# Shaping a minibinder against a thioesterase domain-containing protein

The starting design was a helical minibinder of 80 residues, and its target was a thioesterase domain-containing protein.

Target sequence: MSIVNQMSAETPPLKLCDEPFVDFLGFREEMQHGEIQYFMDFRDSHIGNPMIGTFHGGILASFGEVAAAAYLARQRGDNELPLCSTMTFDYLRPAFIGTLQAVPSIVRAGRRITTVSVQLLLDGKLVCIGRFLFTVSSK

Starting binder sequence: SELEAELRAVLARLKAAMGGDIEKAYKFLQEAYSNLPEEDLESFLEREMDASSYSPETLALMRRAAELLREYFAEQRRRQ

The binder sat mainly on target loops. Its first helix lay against the target's Met51, its second ran from Pro50 and Ile52 across to Pro94, Phe96 and Asp123, and its fourth touched Met51, Ile52, Pro94 and Phe96. All structures and binding changes described here were predicted by computation, not observed in experiments.

Each variant was made from the running best and compared with it. Replacements always refer to the binder: p.Leu29Gln means that its Leu29 became glutamine.

## Around the target's Met51 and Ile52

The first variant combined p.Leu29Gln and p.Ser34Ala. Leu29 had rested against the target's Ile52, while Ser34 only grazed the target's Lys125. The pair was predicted to weaken binding. Gln29 merely brushed Met51, Ile52 and Phe96, and Ala34 remained peripheral. A polar amide is a poor partner for isoleucine, so lost hydrophobic contact was the likelier cause, although neither replacement was tried alone.

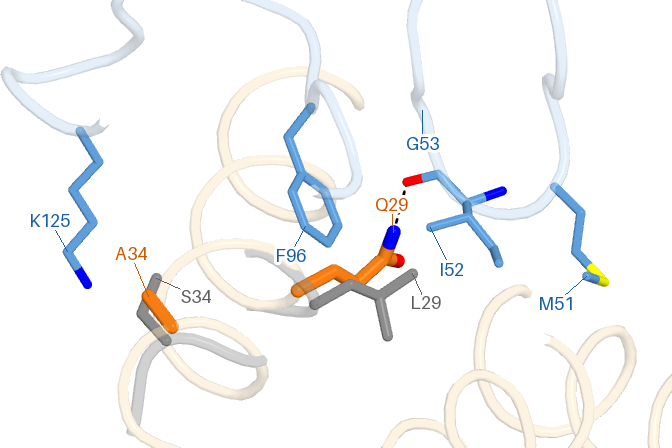
p.Leu29Gln and p.Ser34Ala near Met51, Ile52, Phe96 and Lys125, with old side chains gray, new ones orange and target residues blue. Dashes in these pictures mark polar contacts in a single prediction; a bond that most other predictions lack is treated as absent in the text.

In the first helix, p.Leu7Thr and p.Lys15Ala replaced a leucine lying against the target's Met51 and a lysine hydrogen-bonded to the backbone of its Pro50. The predicted effect was strongly negative, and no reliable binding arrangement emerged. Threonine offers less nonpolar surface and alanine has no side-chain donor, so either loss may have mattered. Both were discarded.

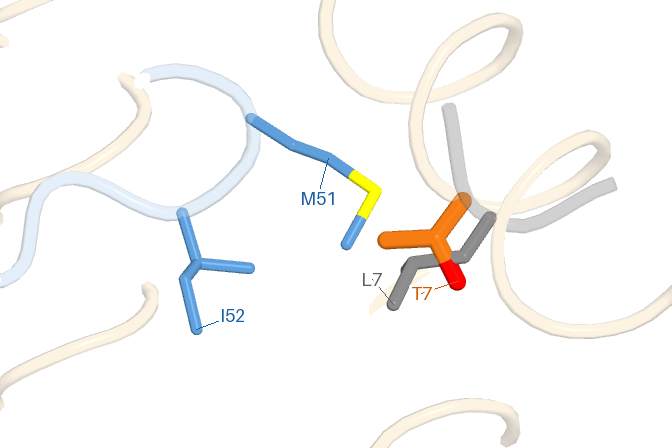
p.Leu7Thr near the target's Met51 and Ile52, with the variant overlaid on the earlier pose.

The single replacement p.Phe73Leu changed a fourth-helix ring that touched the target's Ile52, Pro94 and Phe96. It was predicted to strengthen binding and entered the running best. Leu73 kept only the Pro94 contact, but the binder's Leu69 now met Ile52. The smaller side chain may have let the helix settle more comfortably while keeping the site hydrophobic.

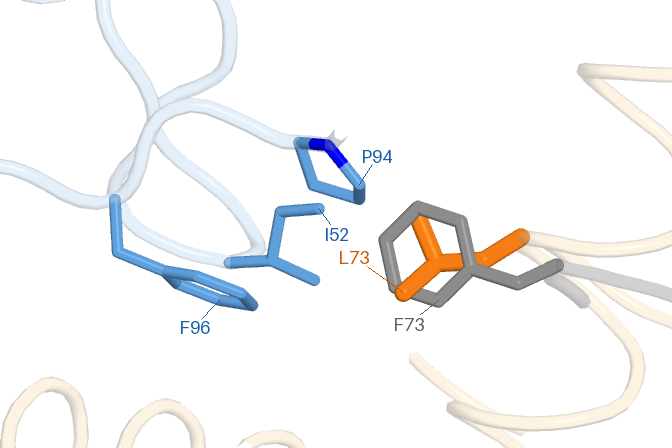
p.Phe73Leu beside the target's Ile52, Pro94 and Phe96.

Next, p.Leu29Glu and p.Leu73Ala altered the leucines facing the target's Ile52 and Pro94, respectively. This variant was predicted to weaken binding greatly, and its placement on the target was uncertain. Burying a carboxylate beside isoleucine is costly, and alanine may have been too short to reach the proline. Their separate contributions were unknown, and both leucines stayed.

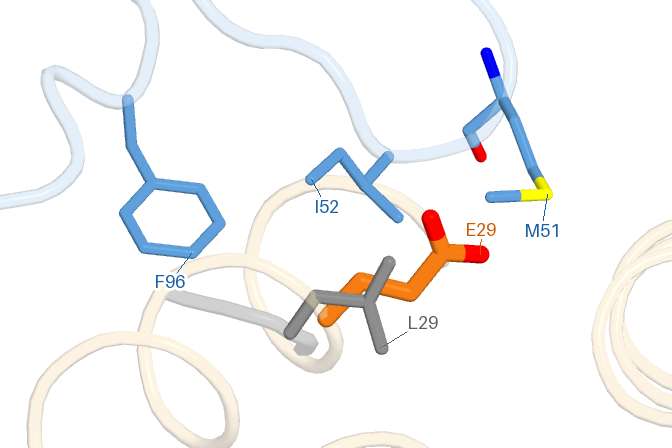
p.Leu29Glu near the target's Met51, Ile52 and Phe96, overlaid on the earlier pose.

## The flanks at Pro50, Lys125 and Met51

Another variant paired p.Tyr26Trp with p.Ser34Glu. Tyr26 had lain against the target's Pro50, Ile52, Gly53 and Ile97 and hydrogen-bonded to the Pro50 backbone; Ser34 had scarcely reached Lys125. The predicted effect was positive, and both were carried forward. Trp26 preserved the tyrosine's contacts, including the hydrogen bond, and extended to Ile47, while Glu34 formed a salt bridge with Lys125. The broader ring, the complementary charge or both could have helped.

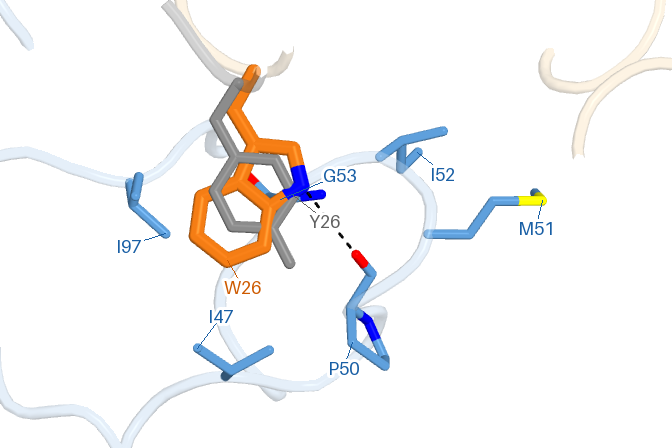
p.Tyr26Trp among the target's Ile47, Pro50, Met51, Ile52, Gly53 and Ile97.

With p.Glu4Ala, a side chain leaning on the target's Met51 was shortened. Predicted binding was essentially unchanged, so the running best kept Glu4. Ala4 hardly reached the methionine, and elsewhere the binder's Glu34 lay closer against Lys125. The contact near the end of the first helix seemed to contribute little.

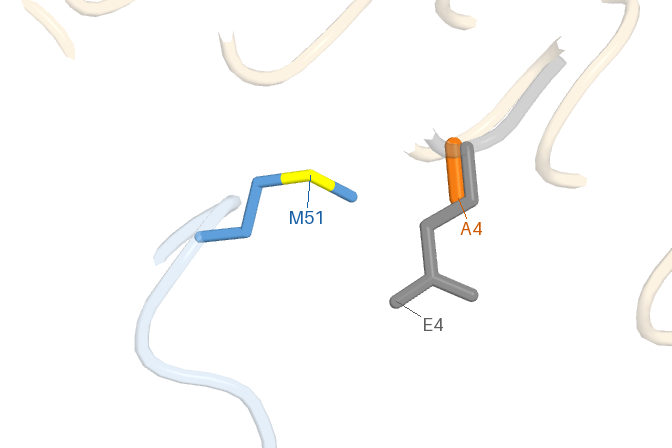
p.Glu4Ala next to the target's Met51.

## The Pro94 and Phe96 patch

The binder's Tyr33, which lay across the target's Pro94 and Phe96, was changed by p.Tyr33Ile. On its own, this was predicted to weaken binding sharply, leaving no dependable model of the complex. Aromatic rings stack well against proline and phenylalanine, and the shorter, branched isoleucine probably could not reproduce the tyrosine's fit. Hydrophobic character alone was apparently insufficient.

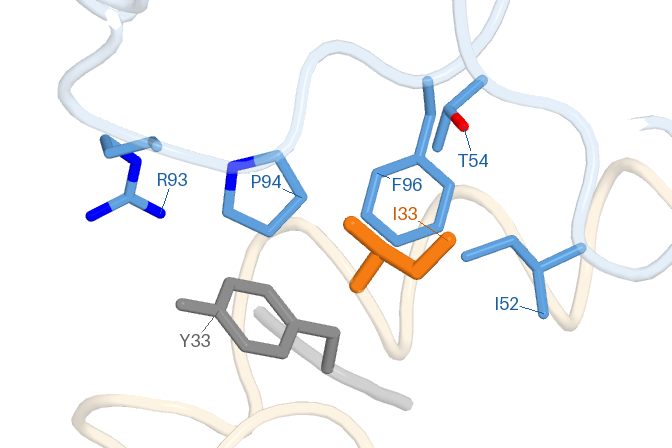
p.Tyr33Ile near the target's Ile52, Arg93, Pro94 and Phe96, overlaid on the earlier pose.

The same tyrosine was changed again when p.Tyr33Phe accompanied p.Tyr72Trp. In the running best, Tyr72 touched the target's Met51 and hydrogen-bonded to its Asn49. The predicted effect was severely negative, with no trustworthy pose from which to read contacts. Both positions remained aromatic but lost a hydroxyl, and position 72 grew bulkier. Missing polar interactions or crowding might have been responsible, and the pair was dropped.

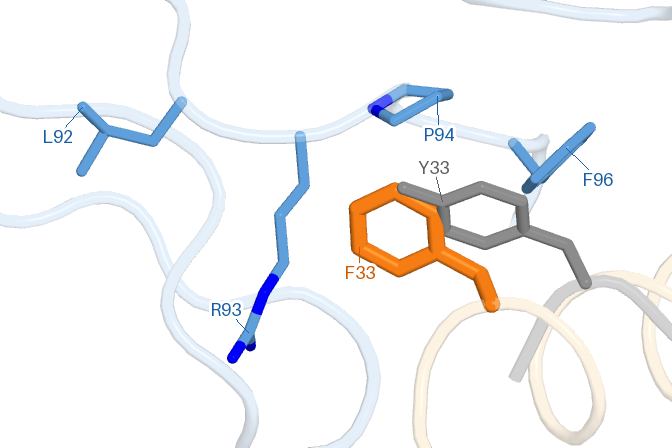
p.Tyr33Phe beside the target's Leu92, Arg93, Pro94 and Phe96.

Then came p.Gln30Pro with p.Tyr33Arg. Gln30 had touched the target's Phe96 and hydrogen-bonded to its Asp123, next to Tyr33 on the Pro94 and Phe96 patch. Together they were predicted to weaken binding drastically, and the binder could not be placed with any certainty. Proline tends to disrupt a helix, and arginine would have brought a positive charge close to the target's Arg93. Either could explain the result, and neither was kept.

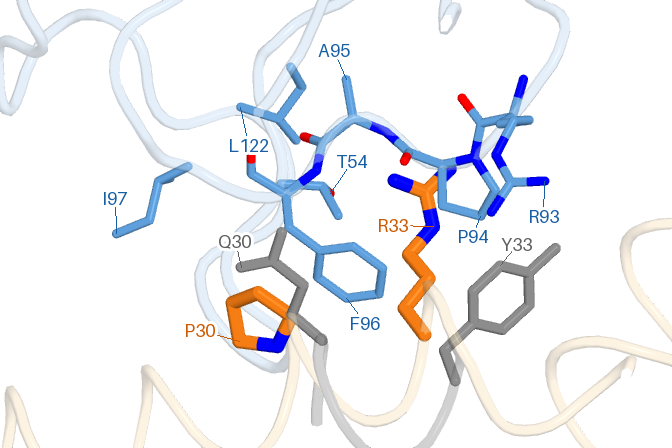
p.Tyr33Arg and p.Gln30Pro near the target's Arg93, Pro94, Phe96 and Leu122, overlaid on the earlier pose.

## The loop from Asn49 to Ile52

In the fourth helix, p.Leu69Val and p.Tyr72Phe changed the leucine against the target's Ile52 and the tyrosine that met Met51 and Asn49. The predicted effect was negative, so the running best stood. Val69 was left at the fringe of Ile52. Phe72 touched Met51 and Ile52 but could not hydrogen-bond to Asn49. Shorter reach and the missing hydroxyl were both plausible costs.

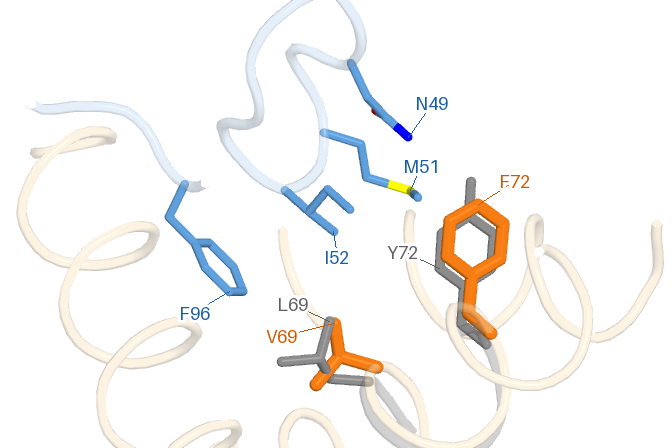
p.Tyr72Phe and p.Leu69Val near the target's Asn49, Met51, Ile52 and Phe96.

The combination of p.Leu29Arg and p.Tyr33Trp enlarged the residue facing the target's Ile52 and the one covering Pro94 and Phe96. A large weakening of binding was predicted, with no credible bound arrangement, and the variant was set aside. Arginine would have placed a charge in a hydrophobic site, and tryptophan may have been too wide. No alternative tried at position 33 had matched tyrosine, though only isoleucine was tested alone.

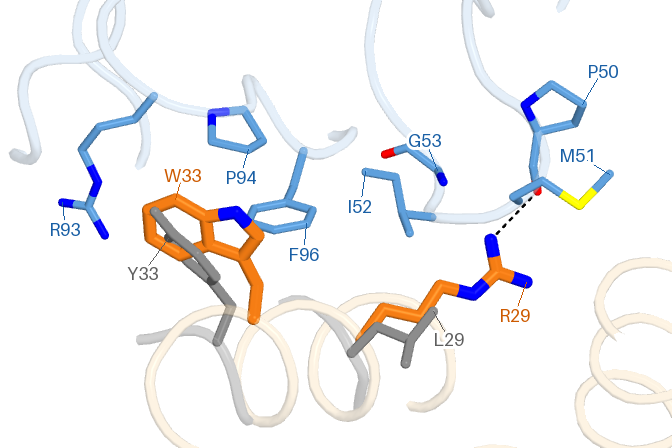
p.Tyr33Trp and p.Leu29Arg near the target's Met51, Ile52, Pro94 and Phe96.

## The rim at Met51, Arg93 and Lys125

The binder's Arg8 lay alongside the target's Met51, and p.Arg8Tyr put a ring in its place. This was predicted to weaken binding, and arginine was retained. Tyr8 still touched Met51, while the binder's Glu34 gained a salt bridge to Arg93 and closer contact with Lys125. These contacts did not explain the decline.

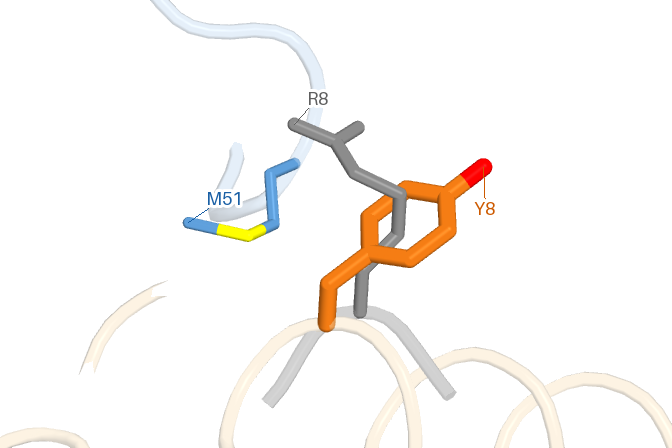
p.Arg8Tyr beside the target's Met51.

Two charges were reversed by p.Arg8Glu and p.Glu34Lys, at the residue beside the target's Met51 and the one salt-bridged to its Lys125. The predicted effect was negative, and both original charges stayed. Glu8 still met Met51, and Lys34 paired with Asp123 instead. The binder's Glu23 also came near the target's Asp44, a potentially repulsive encounter. Lysine may have been ill suited to the neighbourhood of Arg93 and Lys125, but the loss of Arg8 could also have contributed.

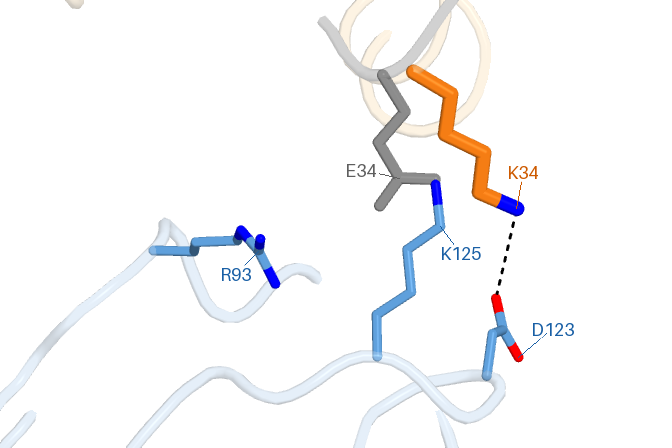
p.Glu34Lys among the target's Arg93, Asp123 and Lys125.

## The side chains surrounding Ile52

A further variant joined p.Leu69His to p.Leu73Phe, replacing the leucines on the target's Ile52 and Pro94. It was predicted to weaken binding substantially and was not adopted. His69 touched Ile52 and Phe96, and Phe73 touched Ile52 and Pro94. The binder's Trp26 gained a hydrogen bond to the Met51 backbone, but its Gln30 lost the one to Asp123. Two rings, one of them polar, may have crowded Ile52, consistent with the earlier preference for leucine at position 73.

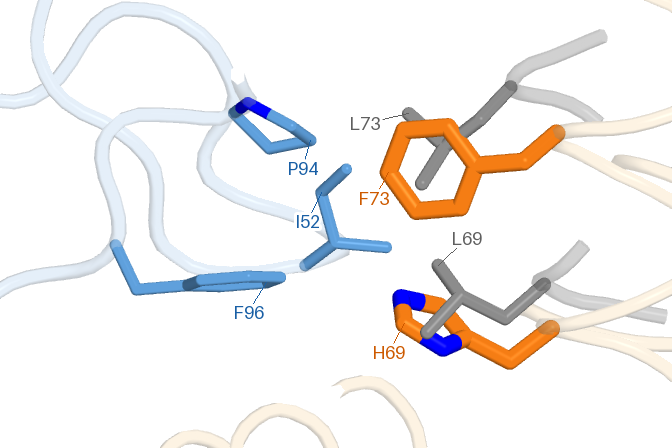
p.Leu73Phe and p.Leu69His around the target's Ile52, Pro94 and Phe96.

Together, p.Trp26Gln and p.Leu29Trp moved a tryptophan one turn along the second helix. Trp26 had covered the target's Ile47, Pro50, Ile52, Gly53 and Ile97, and Leu29 had adjoined Ile52. The predicted effect was strongly negative, leaving the running best intact. Trp29 touched Ile52 and hydrogen-bonded to its backbone, but Gln26 only skimmed Ile52, Gly53 and Ile97. The binder's Leu11 also lost Met51, and its Gln30 lost the bond to Asp123. The relocated ring apparently could not make up for the uncovered surface and may have displaced its neighbours.

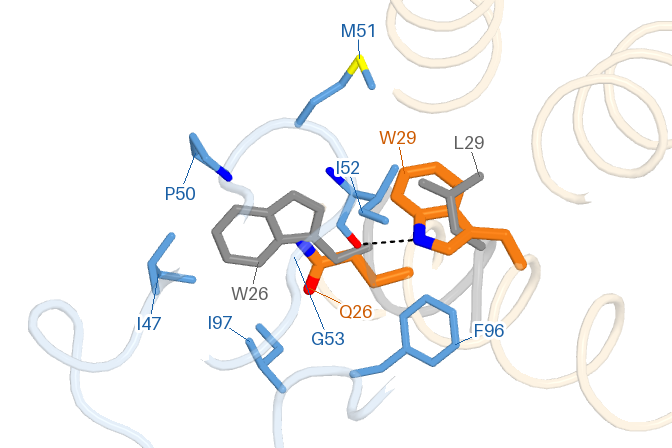
p.Trp26Gln and p.Leu29Trp near the target's Ile47, Pro50, Ile52, Gly53 and Ile97.

## The site between Phe96 and Asp123

In the variant carrying p.Ala25Leu and p.Gln30Tyr, the old alanine had no stable target contact, while the glutamine had touched Phe96 and hydrogen-bonded to Asp123. The pair was predicted to strengthen binding and became the running best. Tyr30 lay against Phe96, Leu122 and Asp123 and kept the hydrogen bond, and the binder's Glu34 gained a salt bridge with Arg93. A ring tipped with a hydroxyl seemed to suit this partly hydrophobic, partly acidic site. Leu25 made no lasting target contact, but an effect within the binder could not be excluded.

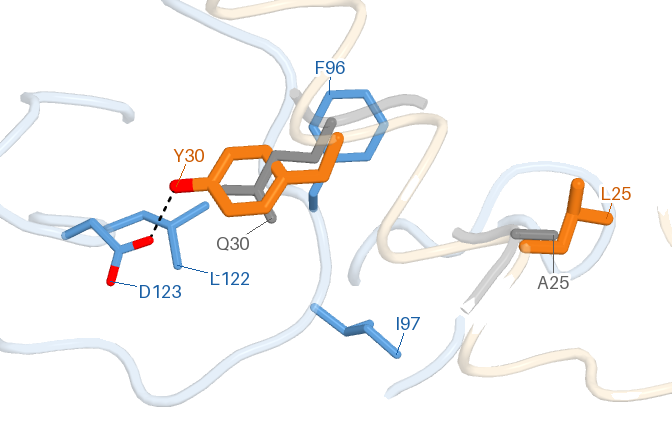
p.Gln30Tyr and p.Ala25Leu, with the target's Phe96, Ile97, Leu122 and Asp123.

The new tyrosine, with its contacts to the target's Phe96, Leu122 and Asp123, was then exchanged through p.Tyr30Glu. This was predicted to weaken binding greatly and was rejected. The binder shifted to a different pose, where Glu30 formed a salt bridge with Arg108 and a hydrogen bond with Thr115. Losing the ring and facing Asp123 with a like charge probably made the original site unfavorable.

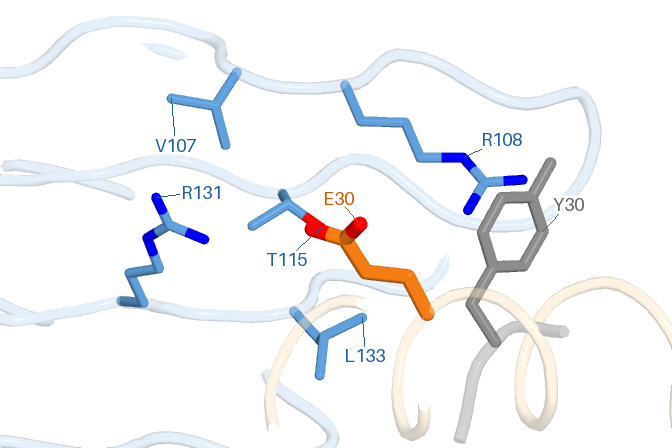
p.Tyr30Glu near the target's Val107, Arg108, Thr115 and Arg131, with the old binder overlaid on the new pose.

## The whole interface

The best design overall carried p.Ala25Leu, p.Tyr26Trp, p.Gln30Tyr, p.Ser34Glu and p.Phe73Leu. It was predicted to bind far more strongly than the starting design, with a confidently modelled interface.

Final binder sequence: SELEAELRAVLARLKAAMGGDIEKLWKFLYEAYENLPEEDLESFLEREMDASSYSPETLALMRRAAELLREYLAEQRRRQ

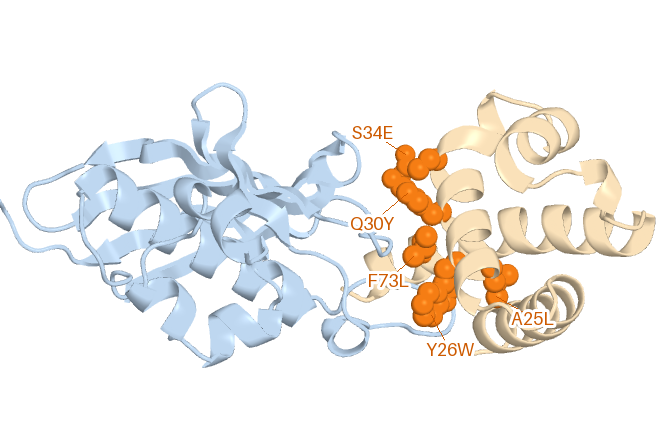
The final complex, with the target pale blue, the binder pale orange and side chains differing from the start as orange spheres.

The predictions favored a binder whose second helix carried the interface. Tryptophan at position 26 covered the target surface around Pro50 and hydrogen-bonded to its backbone, leucine at 29 met Ile52, tyrosine at 30 spanned Phe96, Leu122 and Asp123, and tyrosine at 33 covered Pro94 and Phe96. Glutamate at 34 complemented Arg93 and Lys125. Single replacements gave the clearest support to the two tyrosines.

In the fourth helix, the predictions favored leucines at 69 and 73 against the target's Ile52 and Pro94, and tyrosine at 72 reaching Asn49. The binder's Arg77 added a hydrogen bond to the Leu92 backbone. In the first helix, Leu7, Arg8 and Leu11 flanked the target's Met51, while position 4 tolerated alanine.

The predictions argued against an acid at position 30 or the loss of tyrosine at 33. On the less direct evidence of paired replacements, they also disfavored polar or bulky side chains at 29 and 69, a small polar residue at 26, proline within the second helix and a positive charge at 34.